# Side-chain changes in an antibody against a Lacticaseibacillus capsid protein

The target was a putative minor capsid protein from Lacticaseibacillus: MSVIQPDRAWLNDTVTVERFLGEGDYNKPTYDKAITLAPVRVDLTKDFSGVGANRTIVANATVFLFAAYTAGYPDAIDDSWLQARLTFNDHQYKVVDWSSHEEPDSSAPFSIELKVI

The starting antibody Fv, numbered sequentially along each chain, was: VH: EVQLVESGGDLVKPGGSLKLSCAASGFTFSEYFMSWVRQTPDKRLEWVATINKSGRYKYYPDTVKGRFTISRDNAKNTLYLQMSSLKSEDTAMYYCTRNILDEYDWPAGMDYWGQGTSVTVSS VL: NIMMTQSPSSLAVSAGEKVTMNCKSSQSLFHIAFKKDALAWYQQKPGQSPKLLIYWASTRASGVPDRFTGSGSGTDFTLTISSVQTEDLAVYYCHQYLSNLDQTFGGGTKLEIK

A model of the two together, with the target as the first chain:
Amino acid sequence: MSVIQPDRAWLNDTVTVERFLGEGDYNKPTYDKAITLAPVRVDLTKDFSGVGANRTIVANATVFLFAAYTAGYPDAIDDSWLQARLTFNDHQYKVVDWSSHEEPDSSAPFSIELKVI
Amino acid sequence: EVQLVESGGDLVKPGGSLKLSCAASGFTFSEYFMSWVRQTPDKRLEWVATINKSGRYKYYPDTVKGRFTISRDNAKNTLYLQMSSLKSEDTAMYYCTRNILDEYDWPAGMDYWGQGTSVTVSS
Amino acid sequence: NIMMTQSPSSLAVSAGEKVTMNCKSSQSLFHIAFKKDALAWYQQKPGQSPKLLIYWASTRASGVPDRFTGSGSGTDFTLTISSVQTEDLAVYYCHQYLSNLDQTFGGGTKLEIK
């Protein structure tokens, strides 16, 4: 997927992310220290899988991070980010997927997309 | 004691290439963003490049993008600037700089500067 | 592209006097993650490399005397030296680092001691 470097003004949102550390006592999830990612872009457009009446929601929102603008931008992203708790506007979401653009000889910006539910 | 020592500055002809090095000591090199900043003969300061801790993310102004490449070798505590297609306006003192380590890994300025290495681009 | 304009280009004062110099950006330097302005001040003495004085507009770097004070917000920033010393002879530069793609320095203010 080709990602175009946006104007900085496009990124107006703040989120916090707490990485999932596993389940503690009574199968209660435990999380690492919250980090702030800002500025980011939160797109509240829902993603669906399937067609027609059989569609299912696969993400309630997509969060876009750009290395050029976003404080807290991770040095690396991998599956350890799955199940992270993401907070936006006092609502909590779970990270269910991620993708990134990190190819150094491309004109596309270094960026991360987080899919949350 | 933090030290940054640049080397590799030279006199080169337009269109030429040059590779600058910066030997770092006195701190954990791999934990810091690093930058190159140049000072032109009229004493203006110009940002040239920034590289993150791992060397994965590299940032350049349009004036040098495509011609300059910043890189680092964390095993050797060395920062590099590969310059190609050099122009007379690239004539400057080139400083190796360490970006201040701040919350969220944002490069909030340059708390240590080397003594510089001189690059002259002239026919 | 954020332009940085410093004023005055030069000034001369006697030791012990208060000095104020200004830096203006063409856009707000407020960084929403830090809730601070992404602006630094540097001092460059004759024959030396620049030295960091202030970052995040008002935070004094380690080892910098408290006579150096950074202030201002948004687009208008000030460096104040409350009682100038003879060793403060230098050119002073402001620097914005709001994004990793666009870092710019002001043209400098030269401070001379009468």
């Amino acid at each position: 997927m080709s990602v175009i470097q946006p104007d900085r003004a496009w990124l107006n949102d703040t989120v916090t992310v707490e990485r999932f550390l596993g389940e503690g006592d009574y199968n209660k999830p435990t999380y690492d220290k919250a980090i702030t990612l800002a500025p980011v872009r939160v797109d509240l457009t829902k993603d669906f899988s399937g067609v027609g009446a059989n569609r299912t929601i696969v993400a309630n929102a997509t969060v876009f991070l750009f290395a050029a603008y976003t404080a807290g931008y991770p040095d690396a992203i991998d599956d350890s980010w799955l199940q992270a708790r993401l907070t936006f506007n006092d609502h909590q979401y779970k990270v269910v997927d991620w993708s990134s653009h990190e190819e150094p000889d491309s004109s596309a910006p270094f960026s991360i997309e987080l899919k949350v539910i | 004691e933090v030290q940054l020592v640049e080397s590799g500055g030279d006199l080169v002809k337009p269109g030429g290439s040059l590779k600058l090095s910066c030997a770092a000591s006195g701190f954990t090199f791999s934990e810091y963003f690093m930058s190159w900043v140049r000072q032109t003969p009229d004493k203006r300061l110009e940002w040239v490049a920034t590289i993150n801790k791992s060397g994965r993310y590299k940032y350049y102004p349009d004036t040098v993008k495509g011609r300059f490449t910043i890189s680092r070798d964390n095993a050797k505590n060395t920062l590099y600037l590969q310059m190609s297609s050099l122009k007379s306006e690239d004539t400057a003192m080139y400083y190796c700089t360490r970006n201040i380590l701040d919350e969220y890994d944002w490069p909030a300025g340059m708390d240590y500067w080397g003594q510089g290495t001189s690059v002259t681009v002239s026919s | 592209n954020i332009m940085m304009t410093q004023s005055p280009s030069s000034l001369a004062v006697s030791a012990g006097e208060k000095v104020t110099m200004n830096c203006k950006s063409s856009q707000s330097l407020f960084h929403i993650a830090f809730k601070k302005d992404a602006l630094a001040w540097y001092q460059q003495k004759p024959g030396q490399s620049p030295k960091l004085l202030i970052y995040w507009a008002s935070t004094r770097a380690s080892g910098v005397p408290d006579r150096f004070t950074g202030s201002g917000s948004g687009t208008d920033f000030t460096l104040t030296i409350s009682s100038v010393q003879t060793e403060d002879l230098a050119v002073y530069y402001c620097h914005q680092y709001l994004s990793n793609l666009d870092q710019t320095f002001g043209g400098g203010t030269k401070l001379e001691i009468k």

All structures and outcomes here were predicted by computation, and none was measured in an assay.

## 1. Light-chain N100Q

Light-chain N100, in CDR-L3, hydrogen-bonded to the backbone of target A67 and lay against A68, pairing with it backbone to backbone. With Q in its place, predicted binding was essentially unchanged, and the parent sequence was kept. Q100 preserved these contacts, probably because it offered the same amide on a longer arm.

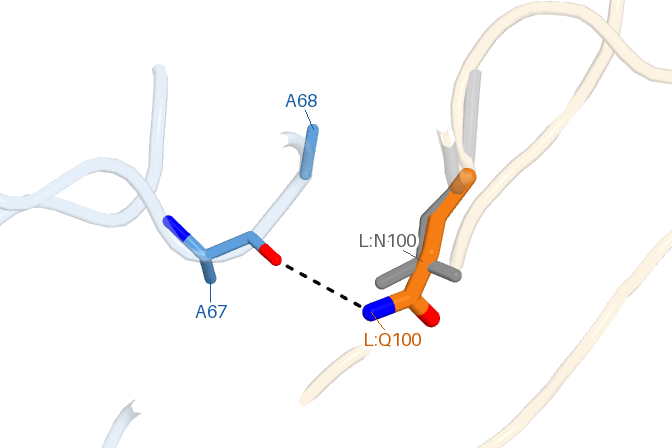
Light-chain N100Q beside target A67 and A68, with the old side chain gray, the new one orange and target residues blue. Dashes in these pictures mark polar contacts in a single prediction; the description keeps to bonds found in a majority of the models.

## 2. Heavy-chain Y104F

Heavy-chain Y104, in CDR-H3, hydrogen-bonded to target T36, rested on T36, A71 and G72, and paired with the G72 backbone. Removing its hydroxyl left predicted affinity level, so Y stayed. F104 kept the backbone pairing and lay on T36 and A71, suggesting that the lost hydrogen bond was worth little.

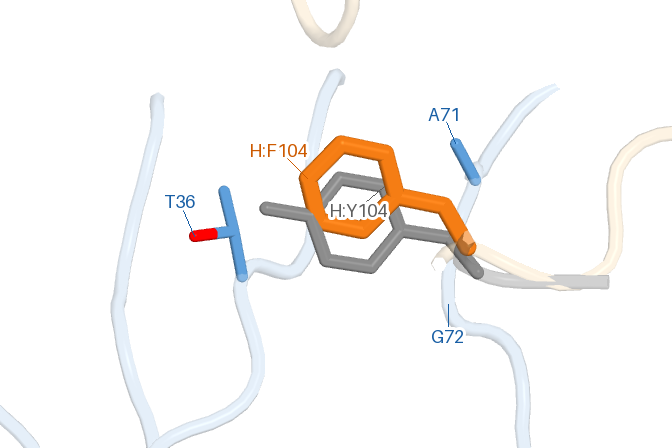
Heavy-chain Y104F with target T36, A71 and G72.

## 3. Heavy-chain Y57F

In CDR-H2, heavy-chain Y57 packed against target Y73, D75 and F110 and hydrogen-bonded to E102 and the D75 backbone. The modelled interaction got stronger with F, and this mutant became the parent sequence. F57 retained the packing without the hydrogen bonds. Burying a hydroxyl means stripping away its water, a cost those bonds may not have repaid.

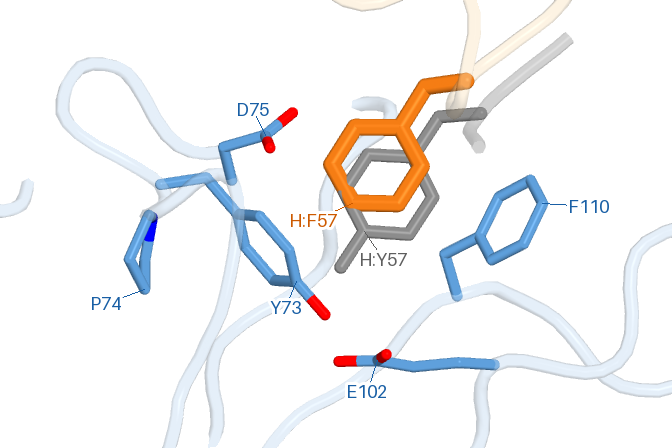
Heavy-chain Y57F among target Y73, P74, D75, E102 and F110.

## 4. Light-chain A33L

Light-chain A33, in CDR-L1, touched target A38. Enlarging it to L had no clear predicted effect, and the change was dropped. L33 also reached target T36, L37 and A71, but the wider contact apparently brought no net benefit.

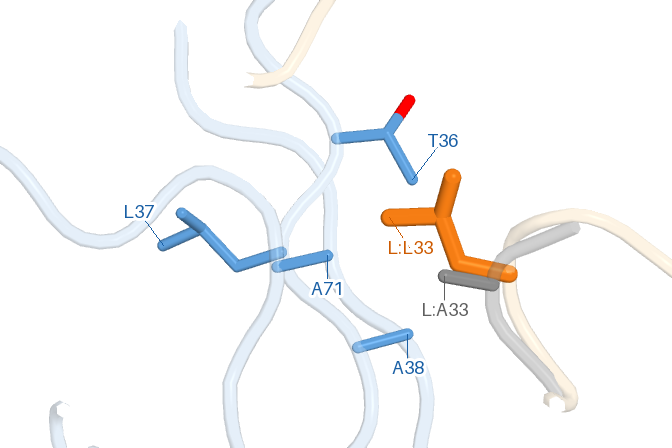
Light-chain A33L with target T36, L37, A38 and A71.

## 5. Heavy-chain W106L + light-chain I32H + L98E

Heavy-chain W106, in CDR-H3, covered target Y69, T70 and A71. Light-chain I32 (CDR-L1) met target N12, A38 and P39, while L98 (CDR-L3) lay against R8. Predicted affinity fell sharply, and the mutant was discarded. No reliable binding arrangement emerged. Shrinking the large ring or making either aliphatic residue polar could have spoiled the packing, but no single change could be blamed.

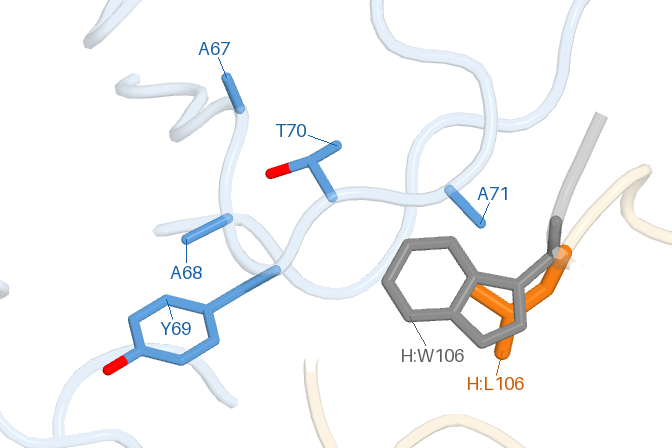
Heavy-chain W106L with target residues A67 through A71.

## 6. Light-chain F34Y

Light-chain F34, in CDR-L1, rested on target A71. Predicted binding was about the same with Y, and the parent sequence stood. Y34 only grazed A71, and its hydroxyl found no evident partner on the target.

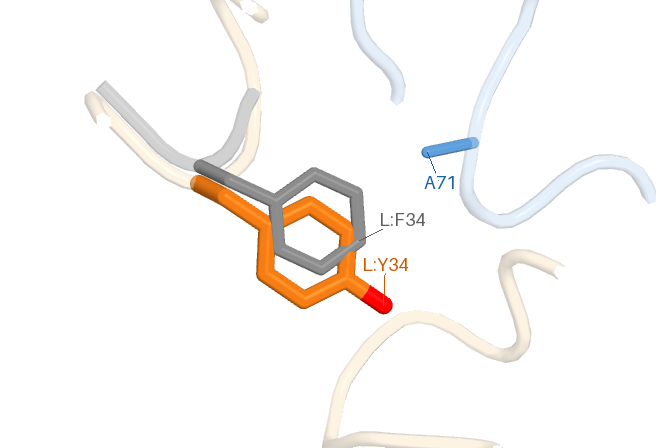
Light-chain F34Y near target A71.

## 7. Light-chain I32L + A33I + L98D

Light-chain I32 and A33 shared the target patch around A38, and L98 contacted target R8. The predicted effect was strongly negative, so none of the changes was kept. The complex could not be modelled with confidence. Reshaped CDR-L1 side chains may have fitted poorly, or D98 may have sacrificed nonpolar contact. As in mutant 5, an acid intended by no particular pairing but placed near R8 did not rescue the combination.

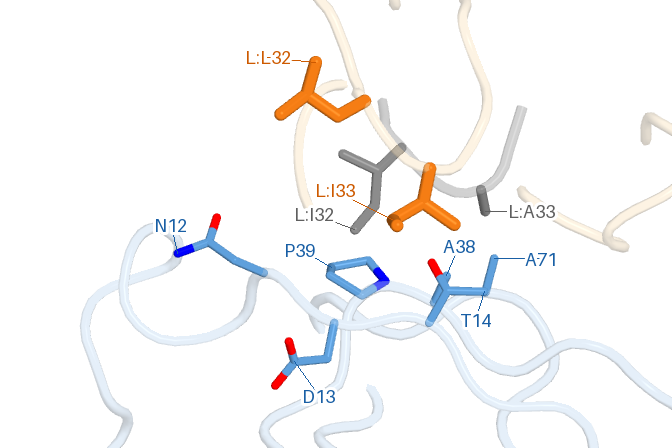
Light-chain A33I and I32L, laid onto the earlier pose, with target N12, T14, A38, P39 and A71.

## 8. Light-chain N100Y

Here an aromatic ring replaced light-chain N100, the amide bound to the backbone of target A67 beside A68. The modelled interaction became far weaker, and N was retained. No dependable pose remained. Since Q had been tolerated, the likely problem was the ring's bulk, the missing amide, or both.

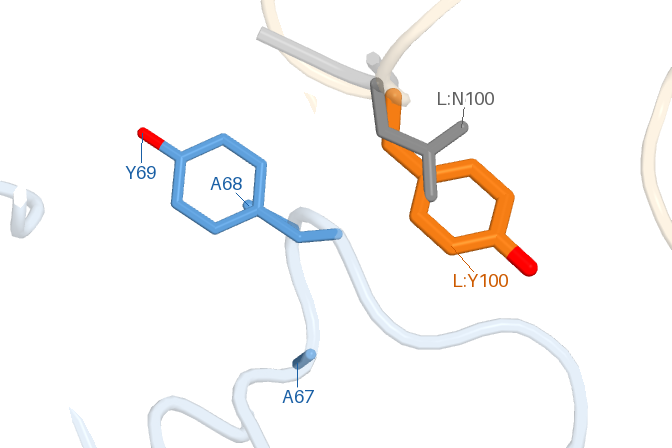
Light-chain N100Y with target A67, A68 and Y69.

## 9. Heavy-chain R56D + light-chain H31L + A33Q

Heavy-chain R56, in CDR-H2, formed a salt bridge with target E102 and hydrogen-bonded to the D75 backbone. In CDR-L1, light-chain H31 skimmed target A38, P39, Y69 and A71, and A33 touched A38. Predicted binding was much weaker, leaving the parent sequence in place. The mutant's position on the target was uncertain. Charge reversal beside acidic E102 and D75 was a plausible cause, though it was never tested alone.

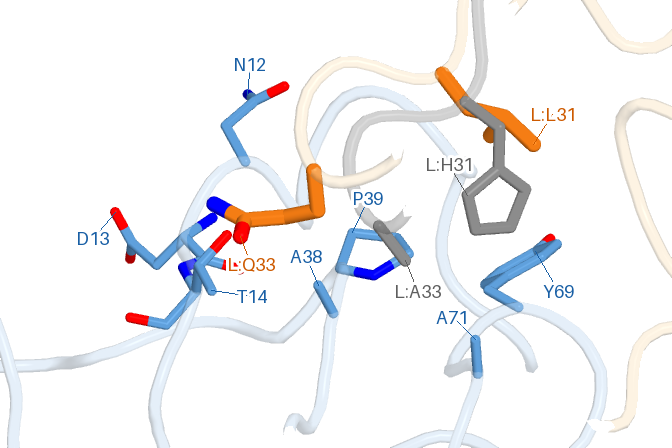
Light-chain A33Q and H31L, laid onto the earlier pose, with target N12, A38, P39, Y69 and A71.

## 10. Light-chain L101I

Light-chain L101, in CDR-L3, sat against target Q5, A68 and Y69. With its isomer I, predicted affinity rose, and the change was carried forward. The partners were identical, so the contacts did not explain the gain. Branching nearer the backbone may have improved the fit or steadied the loop.

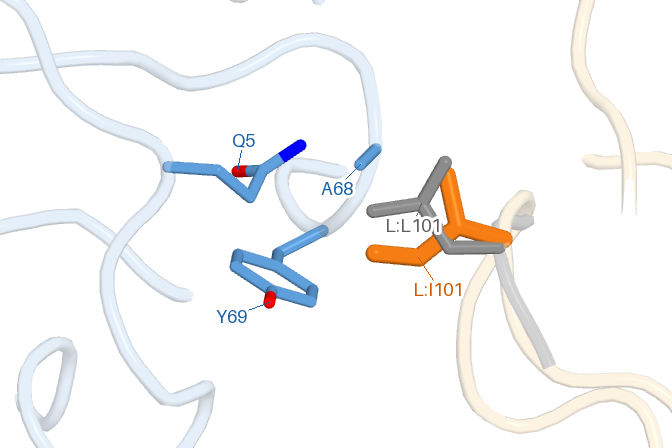
Light-chain L101I with target Q5, A68 and Y69.

## 11. Light-chain F34L

This change removed the ring that light-chain F34 laid on target A71. The modelled interaction got weaker, and F stayed. L34 made no lasting contact with the target, while heavy-chain Y104 lost its backbone pairing with target G72 and gained a hydrogen bond to T36. Given that Y was tolerated, position 34 seemed to need an aromatic ring's reach or shape.

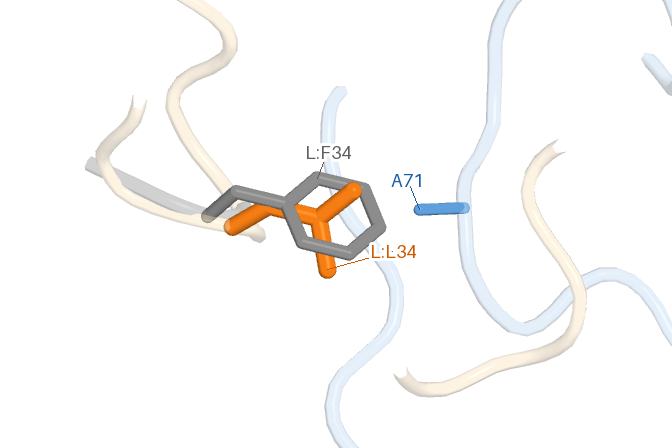
Light-chain F34L near target A71.

## 12. Heavy-chain N52R + K53R + Y104N

In CDR-H2, heavy-chain N52 hydrogen-bonded to target D75, and K53 had no stable partner on the target. Heavy-chain Y104 lay on target T36 and A71 and paired with the G72 backbone. The predicted effect was positive, and all three changes entered the parent sequence.

R52 only brushed target Y73 and D75, and neither R53 nor N104 held a steady contact. Heavy-chain S54 also lost its hydrogen bond to D75, and W106 its contact with T70. These losses did not account for the improvement. Extra positive charge near an acidic patch might have helped, but no change was isolated.

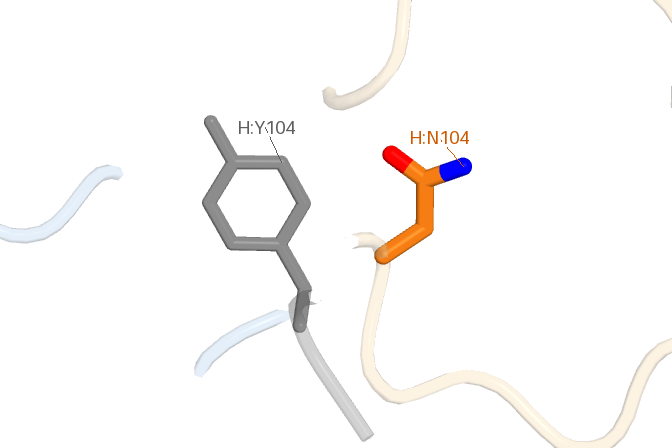
Heavy-chain Y104N, with the old binder laid onto the new pose and no target residue close enough to draw.

## 13. Heavy-chain S54N

Heavy-chain S54, in CDR-H2, now made no consistent contact with the target. Changing it to N left predicted affinity steady, and S was kept. N54 just reached target D75, probably too loosely to matter.

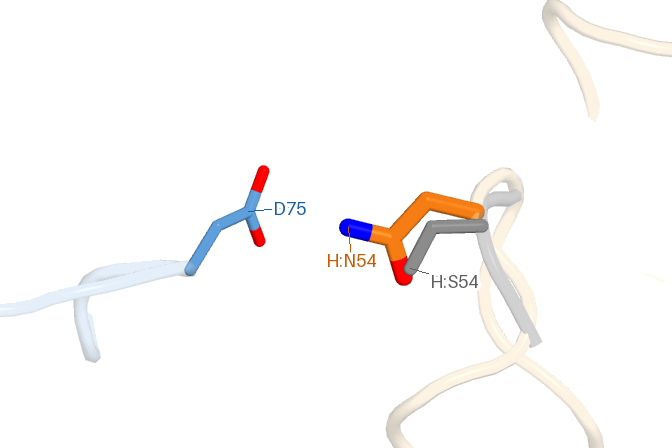
Heavy-chain S54N near target D75.

## 14. Light-chain A33L

Light-chain A33, still touching target A38, was enlarged again in the updated parent sequence. This time predicted binding was weaker, and A remained. L33 spread over target T36, L37, A38 and A71 as before, but light-chain Q27 lost its hydrogen bond to target R8. The extra bulk may have shifted CDR-L1 in a way the earlier sequence could absorb.

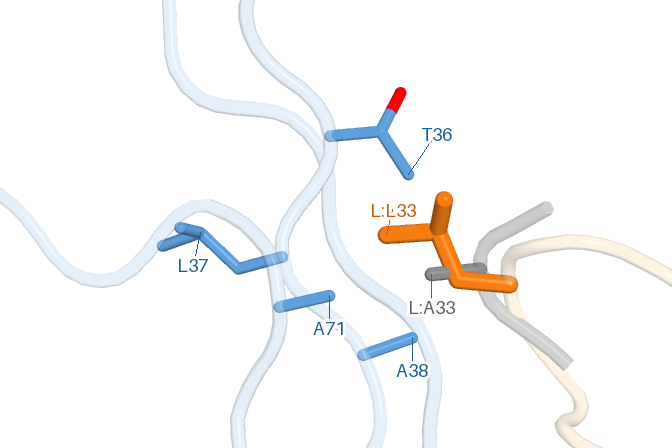
Light-chain A33L against target T36, L37, A38 and A71.

## 15. Light-chain F30Y

Light-chain F30, in CDR-L1, had no persistent contact with the target. The predicted effect of adding a hydroxyl was neutral, and the change was not adopted. Y30 also stayed clear of the target, which likely explained the indifference.

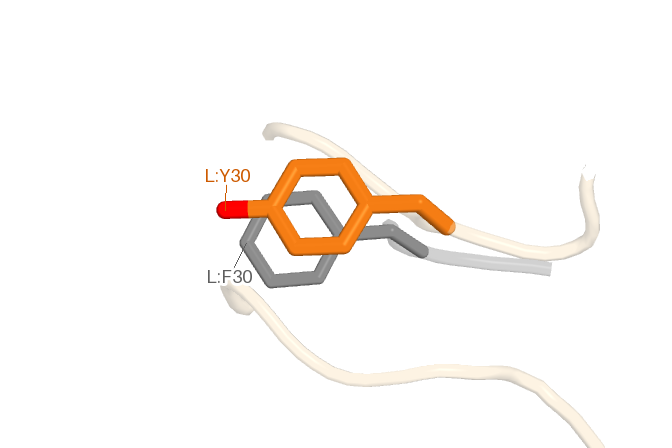
Light-chain F30Y, with no target residue close enough to draw.

## 16. Light-chain I101L

This change restored the original L where light-chain I101 met target Q5, A68 and Y69. Predicted affinity fell steeply, so I was retained. Again the partners stayed the same and offered no explanation. Together with mutant 10, the reversal suggested that side-chain shape mattered here.

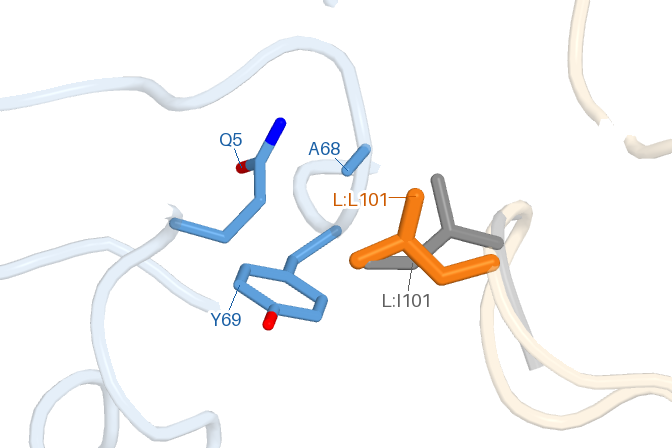
Light-chain I101L with target Q5, A68 and Y69.

## 17. Light-chain N100D

An acid of similar size replaced light-chain N100, which hydrogen-bonded to the backbone of target A67 and paired with A68. The modelled interaction got much weaker, and the mutant was set aside. D100 kept the A68 contacts but lost the bond to A67. Heavy-chain Y59 lost its own bond to that backbone and touched A68, while heavy-chain R52 gained one to A67. A carboxylate cannot donate a hydrogen bond to a backbone carbonyl as N and Q can, which probably explained the loss.

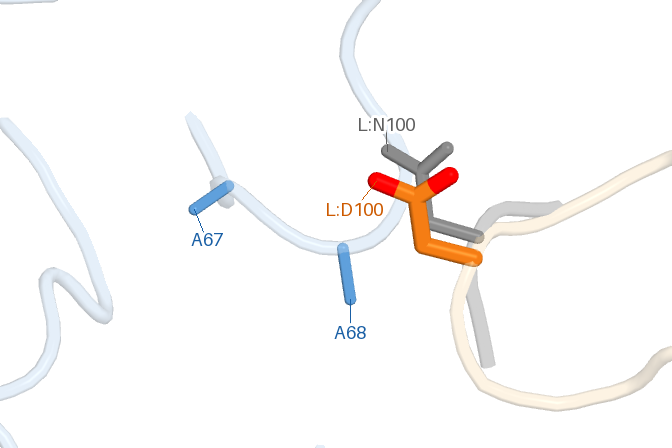
Light-chain N100D with target A67 and A68.

## What the predictions favor

The best design came from mutant 12 and carried heavy-chain N52R + K53R + Y57F + Y104N and light-chain L101I. Its interface was modelled with confidence, and its predicted binding was far stronger than at the start.

Its sequence was: VH: EVQLVESGGDLVKPGGSLKLSCAASGFTFSEYFMSWVRQTPDKRLEWVATIRRSGRFKYYPDTVKGRFTISRDNAKNTLYLQMSSLKSEDTAMYYCTRNILDENDWPAGMDYWGQGTSVTVSS VL: NIMMTQSPSSLAVSAGEKVTMNCKSSQSLFHIAFKKDALAWYQQKPGQSPKLLIYWASTRASGVPDRFTGSGSGTDFTLTISSVQTEDLAVYYCHQYLSNIDQTFGGGTKLEIK

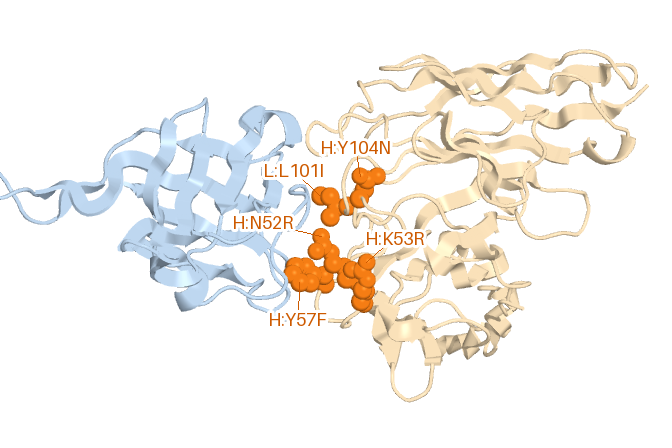
The final complex, with the target pale blue, the binder pale orange and side chains that differ from the start as orange spheres.

The predictions favored a close fit to the target loop from A67 to A71. That meant a neutral amide at light-chain 100, I rather than L at 101, and an aromatic ring at 34. Heavy-chain Y59 and W106 and light-chain S99 also held this loop, though none was varied alone.

Near target Y73, D75 and P109, the predictions preferred F to Y at heavy-chain 57. Heavy-chain R56 and framework K65 supplied positive charge to target E102 and E103, respectively. Light-chain I32 and a small A33 covered target A38, while Q27 and L98 engaged R8.

The changes to avoid, by these predictions, were D or Y at light-chain 100, L at 34 or 101, and added bulk at 33. Replacing light-chain I32 or L98, or heavy-chain R56 or W106, looked risky, but only on evidence from combined changes.